# Reshaping a nanobody against a SnoaL-like protein

The surface covered by this nanobody, on a SnoaL-like protein from Enterobacterales, spans part of a helix, neighbouring strands and several loops. It mixes aromatic and small nonpolar side chains with charged groups and exposed backbone.

Target sequence: MDMPSAVQAFFTAEDLDSVVSAFTPDAVVKDEGNTYRGRQAIREWRVAARQKYQYVAEPIEAIAQGDRVKVRARVSGNFPGSPVIPGYLFRLTVEQIDGLEIAYD

Starting nanobody: EVQLVESGGGVVQPGGSLRLSCAASGFTFSDVSMYWYRQAAGIERELIASISNGGGTYYVDSVKGRFTISRDNSENTMYLQMNSLRAEDTGLYYCAKPGGPRGGLPGIDPDDMDVWGQGTLVTVSS

This is the structural model for those sequences.
Amino acid sequence: MDMPSAVQAFFTAEDLDSVVSAFTPDAVVKDEGNTYRGRQAIREWRVAARQKYQYVAEPIEAIAQGDRVKVRARVSGNFPGSPVIPGYLFRLTVEQIDGLEIAYD
Amino acid sequence: EVQLVESGGGVVQPGGSLRLSCAASGFTFSDVSMYWYRQAAGIERELIASISNGGGTYYVDSVKGRFTISRDNSENTMYLQMNSLRAEDTGLYYCAKPGGPRGGLPGIDPDDMDVWGQGTLVTVSS
């Protein structure tokens, strides 16, 4: 599966600093109608989402087109309805994530 | 102000059908996954079906094949088509929208829901 290094870090990095560093300083994440702007907000978003449930997100498809990469990932864990296959639409600028939008299947 | 308003409940015989609606306002409906819960007397609310912001659907086993969840983003409305109704389907039906960070994880726990509708009563009587 061919993914840019910043996208790989988002899914595979074990430490929070590495995940946050994959984003540009002014990056925007849109998740369930909420918008998280900048690295501090994205850091808080990542921490809050992972504290409630233990889960693994495994990329199963990645399609790159220009500055966009769409990834489908199997997300499984200790939550009702597991597993699910959300889609992640990344926008890249100079090899960092400038935007991320998540659609849940 | 975020609001969810359910309608379409009523009294129906076993084997019958009802269609519930959840009219949403005060947020960008198309960006948000939506959930149907039901509450029978003396029991906590239980998830029955969900439809994601990308259109994916989930059903608990007890309603799978009988209920169909859908959404019309142009009308800011979610629906639940309930067929082959049974006495155990009797209860208050709530729609709900999630709050908080999701991070690629569905929030199906009632405590993850930020706004609830008032509920619409479905009674299946023999």

Residues are numbered sequentially along each chain, not by an antibody scheme. Of the nanobody's three binding loops, CDR1 initially met target Glu32, CDR2 met target Gly81 and Tyr104, and CDR3 made most of the remaining contacts.

Each mutant was built from and compared with the current lead, at first the starting nanobody. All structures and binding outcomes here were computed, not measured.

## 1. V32H

V32H in CDR1 underperformed in silico. The original valine only grazed target Glu32 and Gly33, and the histidine mutant could not be placed reliably on the target. The larger, more polar ring may have disturbed the loop, but there were no dependable contacts to confirm that.

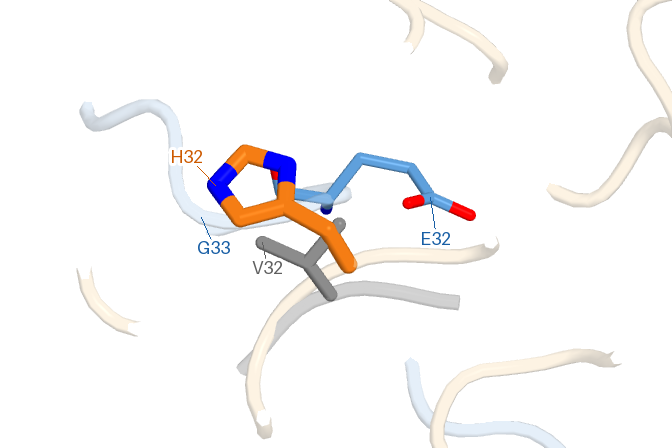
V32H near target Glu32 and Gly33, with the old side chain gray, the new one orange and target residues blue. Each close-up shows one of several predicted models, with close polar atoms joined by dashes; the text follows the consensus of the predictions, so the two can differ.

## 2. R102Y

Predicted binding was far stronger with R102Y in CDR3. Arginine had lain against target Asp31 and Glu32, whereas tyrosine settled against target Ala48, Ala49, Lys52 and Tyr53 and hydrogen-bonded to the Ala48 backbone.

The loop lost its backbone bonds to target Asp31 and Tyr104, while binder Asn53 and Gly104 gained bonds to target Glu32. Covering methyl groups, a lysine stem and another ring apparently counted for more than placing a positive charge beside acids. This mutant became the current lead.

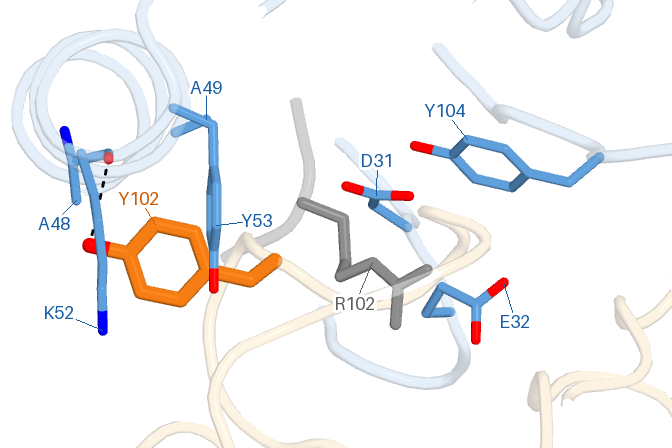
R102Y among target Asp31, Glu32, Ala48, Ala49, Lys52 and Tyr53.

## 3. L105M

L105M in CDR3 gave a poorer predicted binder. Leucine had nestled against target Tyr53 and Phe79. Methionine kept Phe79 and reached target Tyr55, Val75, Val84 and Tyr104, but left Tyr53. Binder Asn53 and Tyr102 also lost their bonds to target Glu32 and Ala48, respectively, so the longer reach may have compromised the surrounding fit.

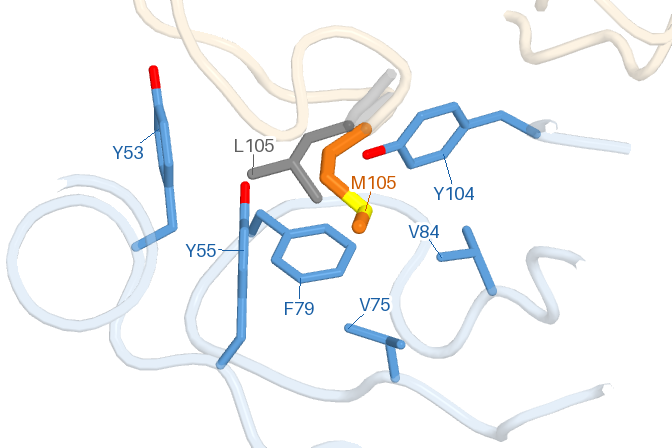
L105M with target Tyr53, Tyr55, Val75, Phe79, Val84 and Tyr104.

## 4. G104N

G104N in CDR3 brought a large predicted loss. Asparagine retained glycine's backbone bond to target Glu32 and added contact with that residue and target Tyr104. However, the bonds from binder Asn53 to target Glu32 and from binder Tyr102 to target Ala48 disappeared. The added side chain probably crowded a close-fitting stretch of loop.

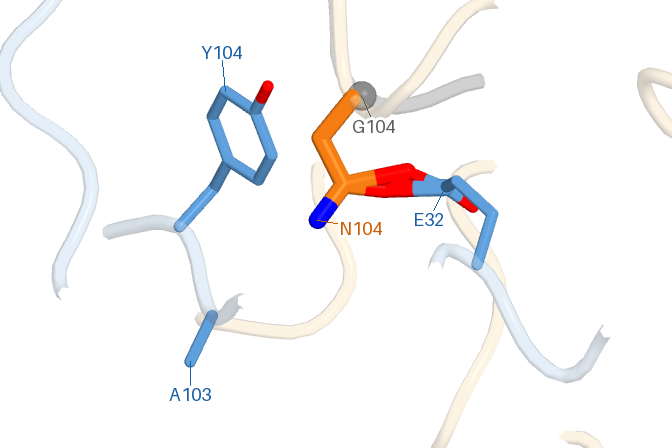
G104N beside target Glu32, Ala103 and Tyr104.

## 5. L105D

The modelled interaction became far weaker with L105D. No trustworthy arrangement of the complex emerged, leaving aspartate's contacts unknown. Leucine's partners, target Tyr53 and Phe79, suggest a reason: a short, charged side chain would shed water with little compensation against those rings.

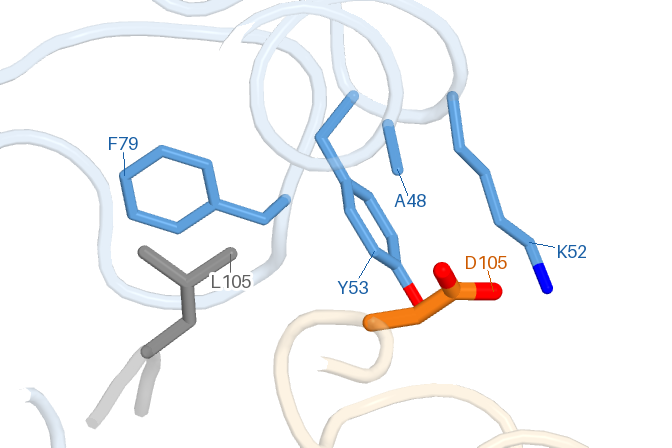
L105D overlaid on the earlier design's pose, with target Ala48, Lys52, Tyr53 and Phe79.

## 6. G104A

With G104A, predicted binding was weaker. Alanine touched target Glu32 and Tyr104, but Glu32 lost its hydrogen bonds to both binder Asn53 and the backbone at binder position 104. Even a methyl group carried a cost, and the larger asparagine had cost more, consistent with limited room or a backbone shape that suits glycine.

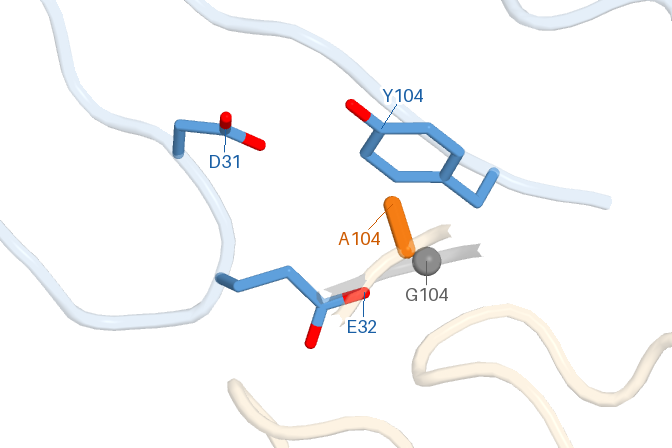
G104A beside target Asp31, Glu32 and Tyr104.

## 7. S52N

S52N in CDR2 outperformed the current lead by a wide margin in silico. Serine had touched target Tyr104 and hydrogen-bonded to its backbone, while asparagine kept only the packing. Binder Gly104 regained a backbone bond to target Tyr104, but binder Gly54 lost one, and binder Tyr102 lost its bond to target Ala48.

These exchanges did not readily explain so large a gain. S52N was carried forward alongside R102Y.

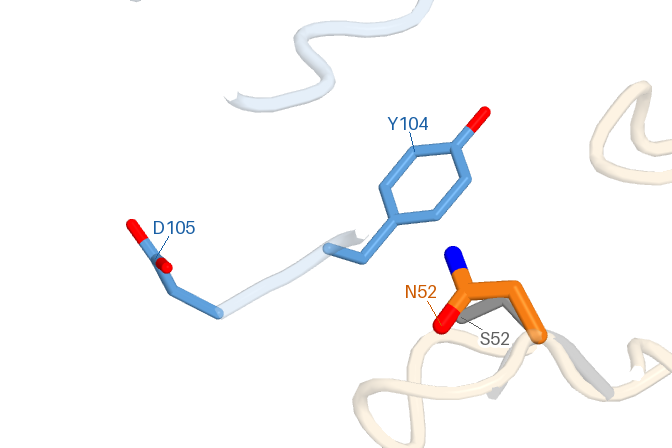
S52N next to target Tyr104 and Asp105.

## 8. D31N

D31N in CDR1 left predicted binding about the same. Binder Asp31 and its neutral replacement both just brushed target Glu32 and Gly33, suggesting that charge mattered little at this edge of the interface. The swap was not kept.

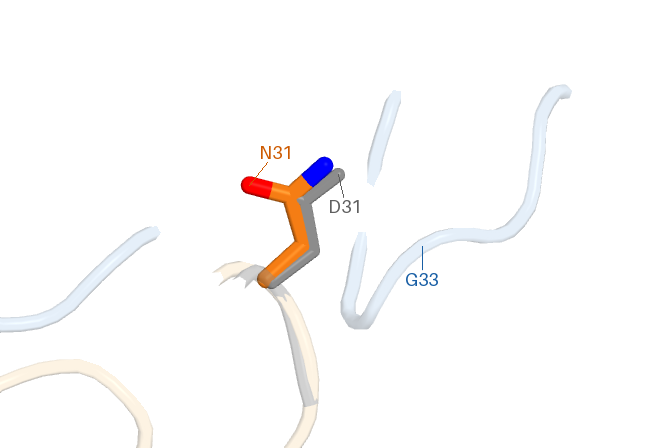
The binder's D31N swap near target Gly33.

## 9. P101Y

P101Y in CDR3 produced a predicted loss. Proline had rested on target Ala48 and Ala49 in the helix, but tyrosine lay against target Asp31 and Glu32. Binder Gly100 and Gly104 lost backbone bonds to target Asn34 and Glu32, respectively. Proline's compact, rigid ring may have held the loop in a shape that new contacts elsewhere could not replace.

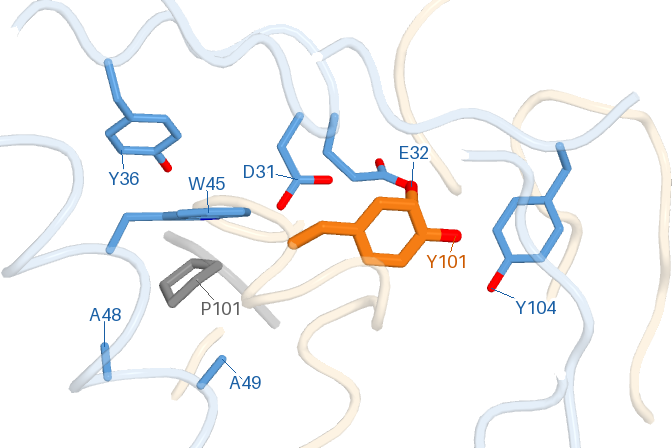
P101Y among target Asp31, Glu32, Ala48 and Ala49.

## 10. Y102Q

The Y102Q mutant was a poorer predicted binder. Glutamine abandoned tyrosine's partners, target Lys52 and Tyr53, for contact with target Glu32 and a backbone bond to target Asp31. This resembled the original arginine's placement, supporting the idea that an aromatic ring suited this position better than a flexible polar chain.

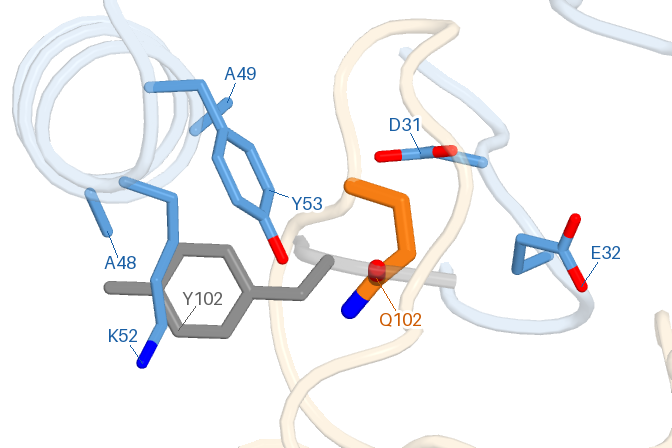
Y102Q with target Asp31, Glu32, Lys52 and Tyr53.

## 11. Y58F

Y58F in CDR2 roughly matched the current lead in silico. Both rings lay against target Pro80 and Gly81, so tyrosine's hydroxyl appeared dispensable. The current lead retained Tyr58.

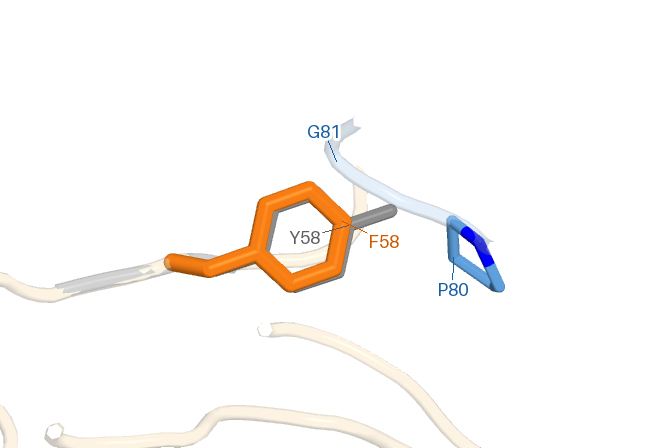
Y58F against target Pro80 and Gly81.

## 12. N52I

Predicted binding was far weaker after N52I. Isoleucine contacted target Tyr104 just as asparagine had, so the contacts offered no explanation. Its branched, nonpolar side chain may have fitted CDR2 poorly, although the earlier serine showed that polarity alone was not the whole story.

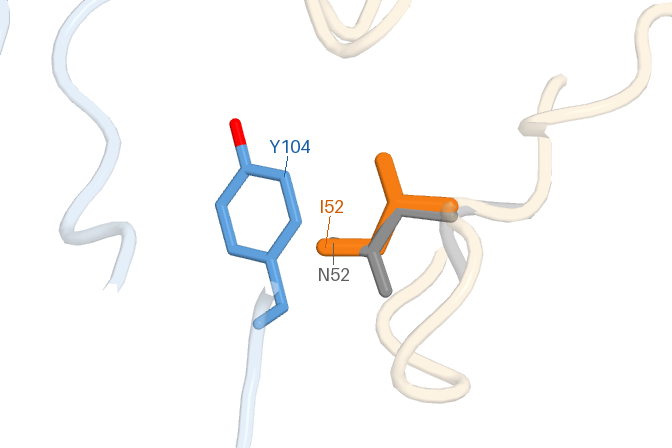
N52I beside target Tyr104.

## 13. Y58G

Y58G underperformed heavily in silico. Without the ring that had covered target Pro80 and Gly81, this position made no lasting contact. CDR3 gained backbone bonds to target Asp31 but lost its bond to target Asn34, and binder Tyr102 left target Lys52. Together with Y58F, this pointed to the ring as the useful part of binder Tyr58.

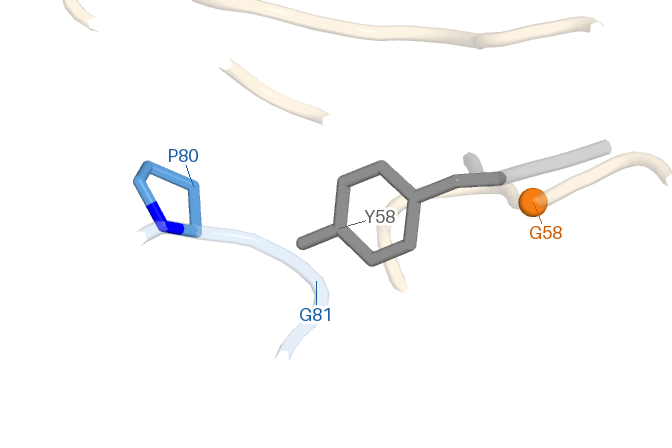
Y58G opposite target Pro80 and Gly81.

## 14. G107S

G107S in CDR3 weakened the modelled interaction. Glycine had formed a backbone-to-backbone hydrogen bond with target Pro80, while serine merely skimmed that residue and target Tyr53. Binder Tyr102 also came away from target Lys52 and Tyr53, suggesting that one small side chain could alter the fit several residues along the loop.

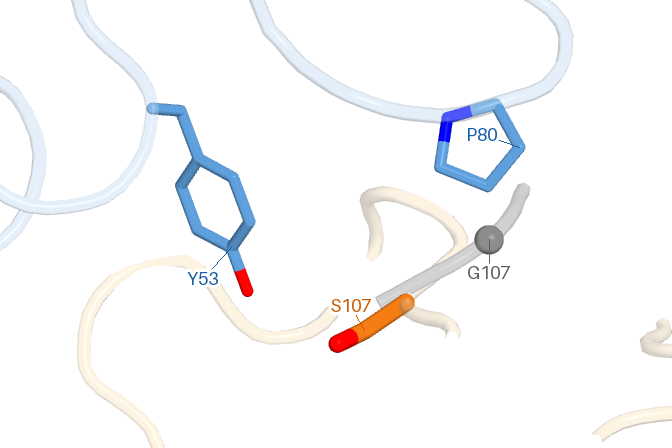
G107S near target Tyr53 and Pro80.

## 15. D31S

D31S brought neither a clear predicted gain nor a loss. Serine, like aspartate, made only glancing contact with target Glu32 and Gly33. Binder position 31 again seemed tolerant of small polar residues, and the current lead stayed unchanged.

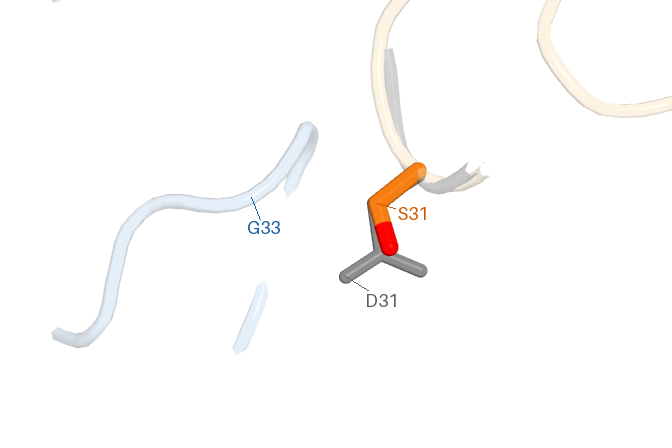
The binder's D31S swap near target Gly33.

## 16. N52Y

N52Y made the nanobody a poorer predicted binder. Tyrosine kept contact with target Tyr104 and reached target Val84, but the nanobody shifted. New backbone bonds formed with target Gly33 and Tyr104, while binder Asn53 and Gly100 lost bonds to target Glu32 and Asn34, respectively. Accommodating the bulky ring probably cost more than its added contact returned.

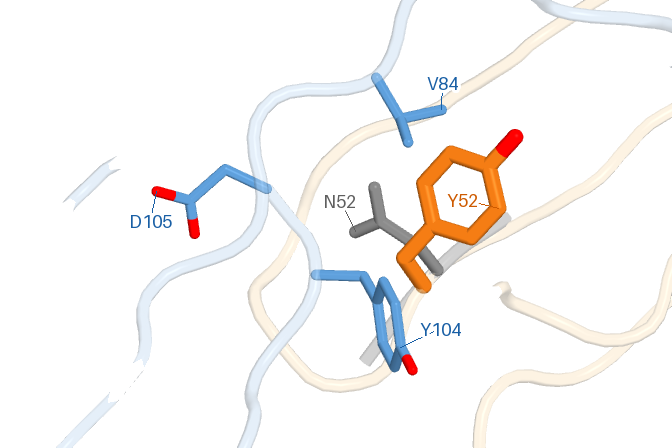
N52Y with target Val84, Tyr104 and Asp105.

## 17. G107V

Predicted binding weakened with G107V. Valine lost glycine's backbone bond to target Pro80 and only lightly touched target Tyr53. Elsewhere, the binder traded bonds to target Glu32 and Asn34 for bonds to target Asp31. Polar serine and nonpolar valine both removed the Pro80 bond, suggesting that it depended on glycine's size or backbone freedom.

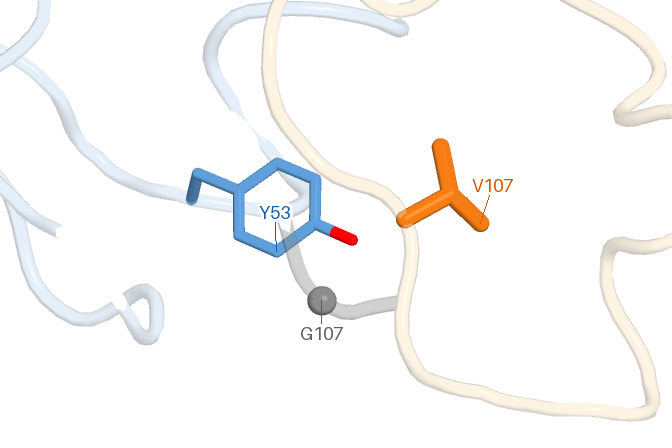
G107V near target Tyr53, with the old binder overlaid on the new pose.

## What this target wants from a binder

The best design was R102Y/S52N, with far stronger predicted binding than the starting nanobody and a confidently modelled interface.

Final nanobody: EVQLVESGGGVVQPGGSLRLSCAASGFTFSDVSMYWYRQAAGIERELIASINNGGGTYYVDSVKGRFTISRDNSENTMYLQMNSLRAEDTGLYYCAKPGGPYGGLPGIDPDDMDVWGQGTLVTVSS

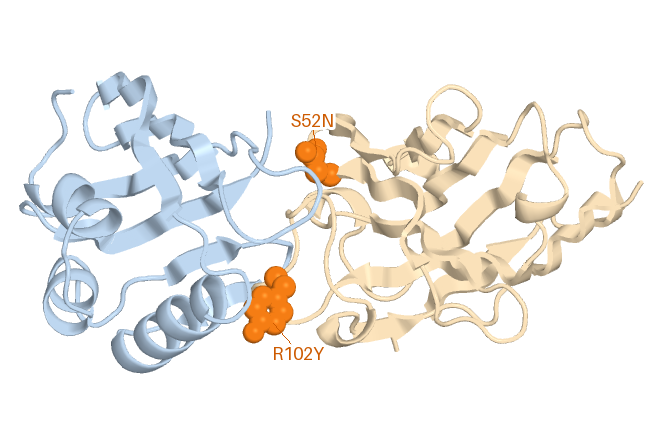
The final complex, with the target pale blue, the binder pale orange and the R102Y/S52N side chains as orange spheres.

In CDR3, the predictions favored tyrosine at 102 against target Lys52 and Tyr53, proline at 101 against the helix alanines, and leucine at 105 against target Tyr53 and Phe79. They also favored glycines at 104 and 107, where the binder's backbone formed hydrogen bonds. In CDR2, they favored asparagine at 52 beside target Tyr104 and an aromatic ring at 58 over target Pro80 and Gly81. Binder position 31 tolerated both small polar swaps.

Other modelled contacts went untested: binder Ser33 and Asn53 hydrogen-bonded to target Glu32, binder Pro106 covered target Phe79, Gly81 and Val84, and binder Asp109 and Asp112 formed salt bridges with target Lys52.

The predictions argued against histidine at binder position 32, isoleucine or tyrosine at 52, methionine or aspartate at 105, removing the rings at 58 or 102, and adding bulk at 101, 104 or 107. Overall, they favored well-placed rings and a close backbone fit over side chains that simply touched more of the target.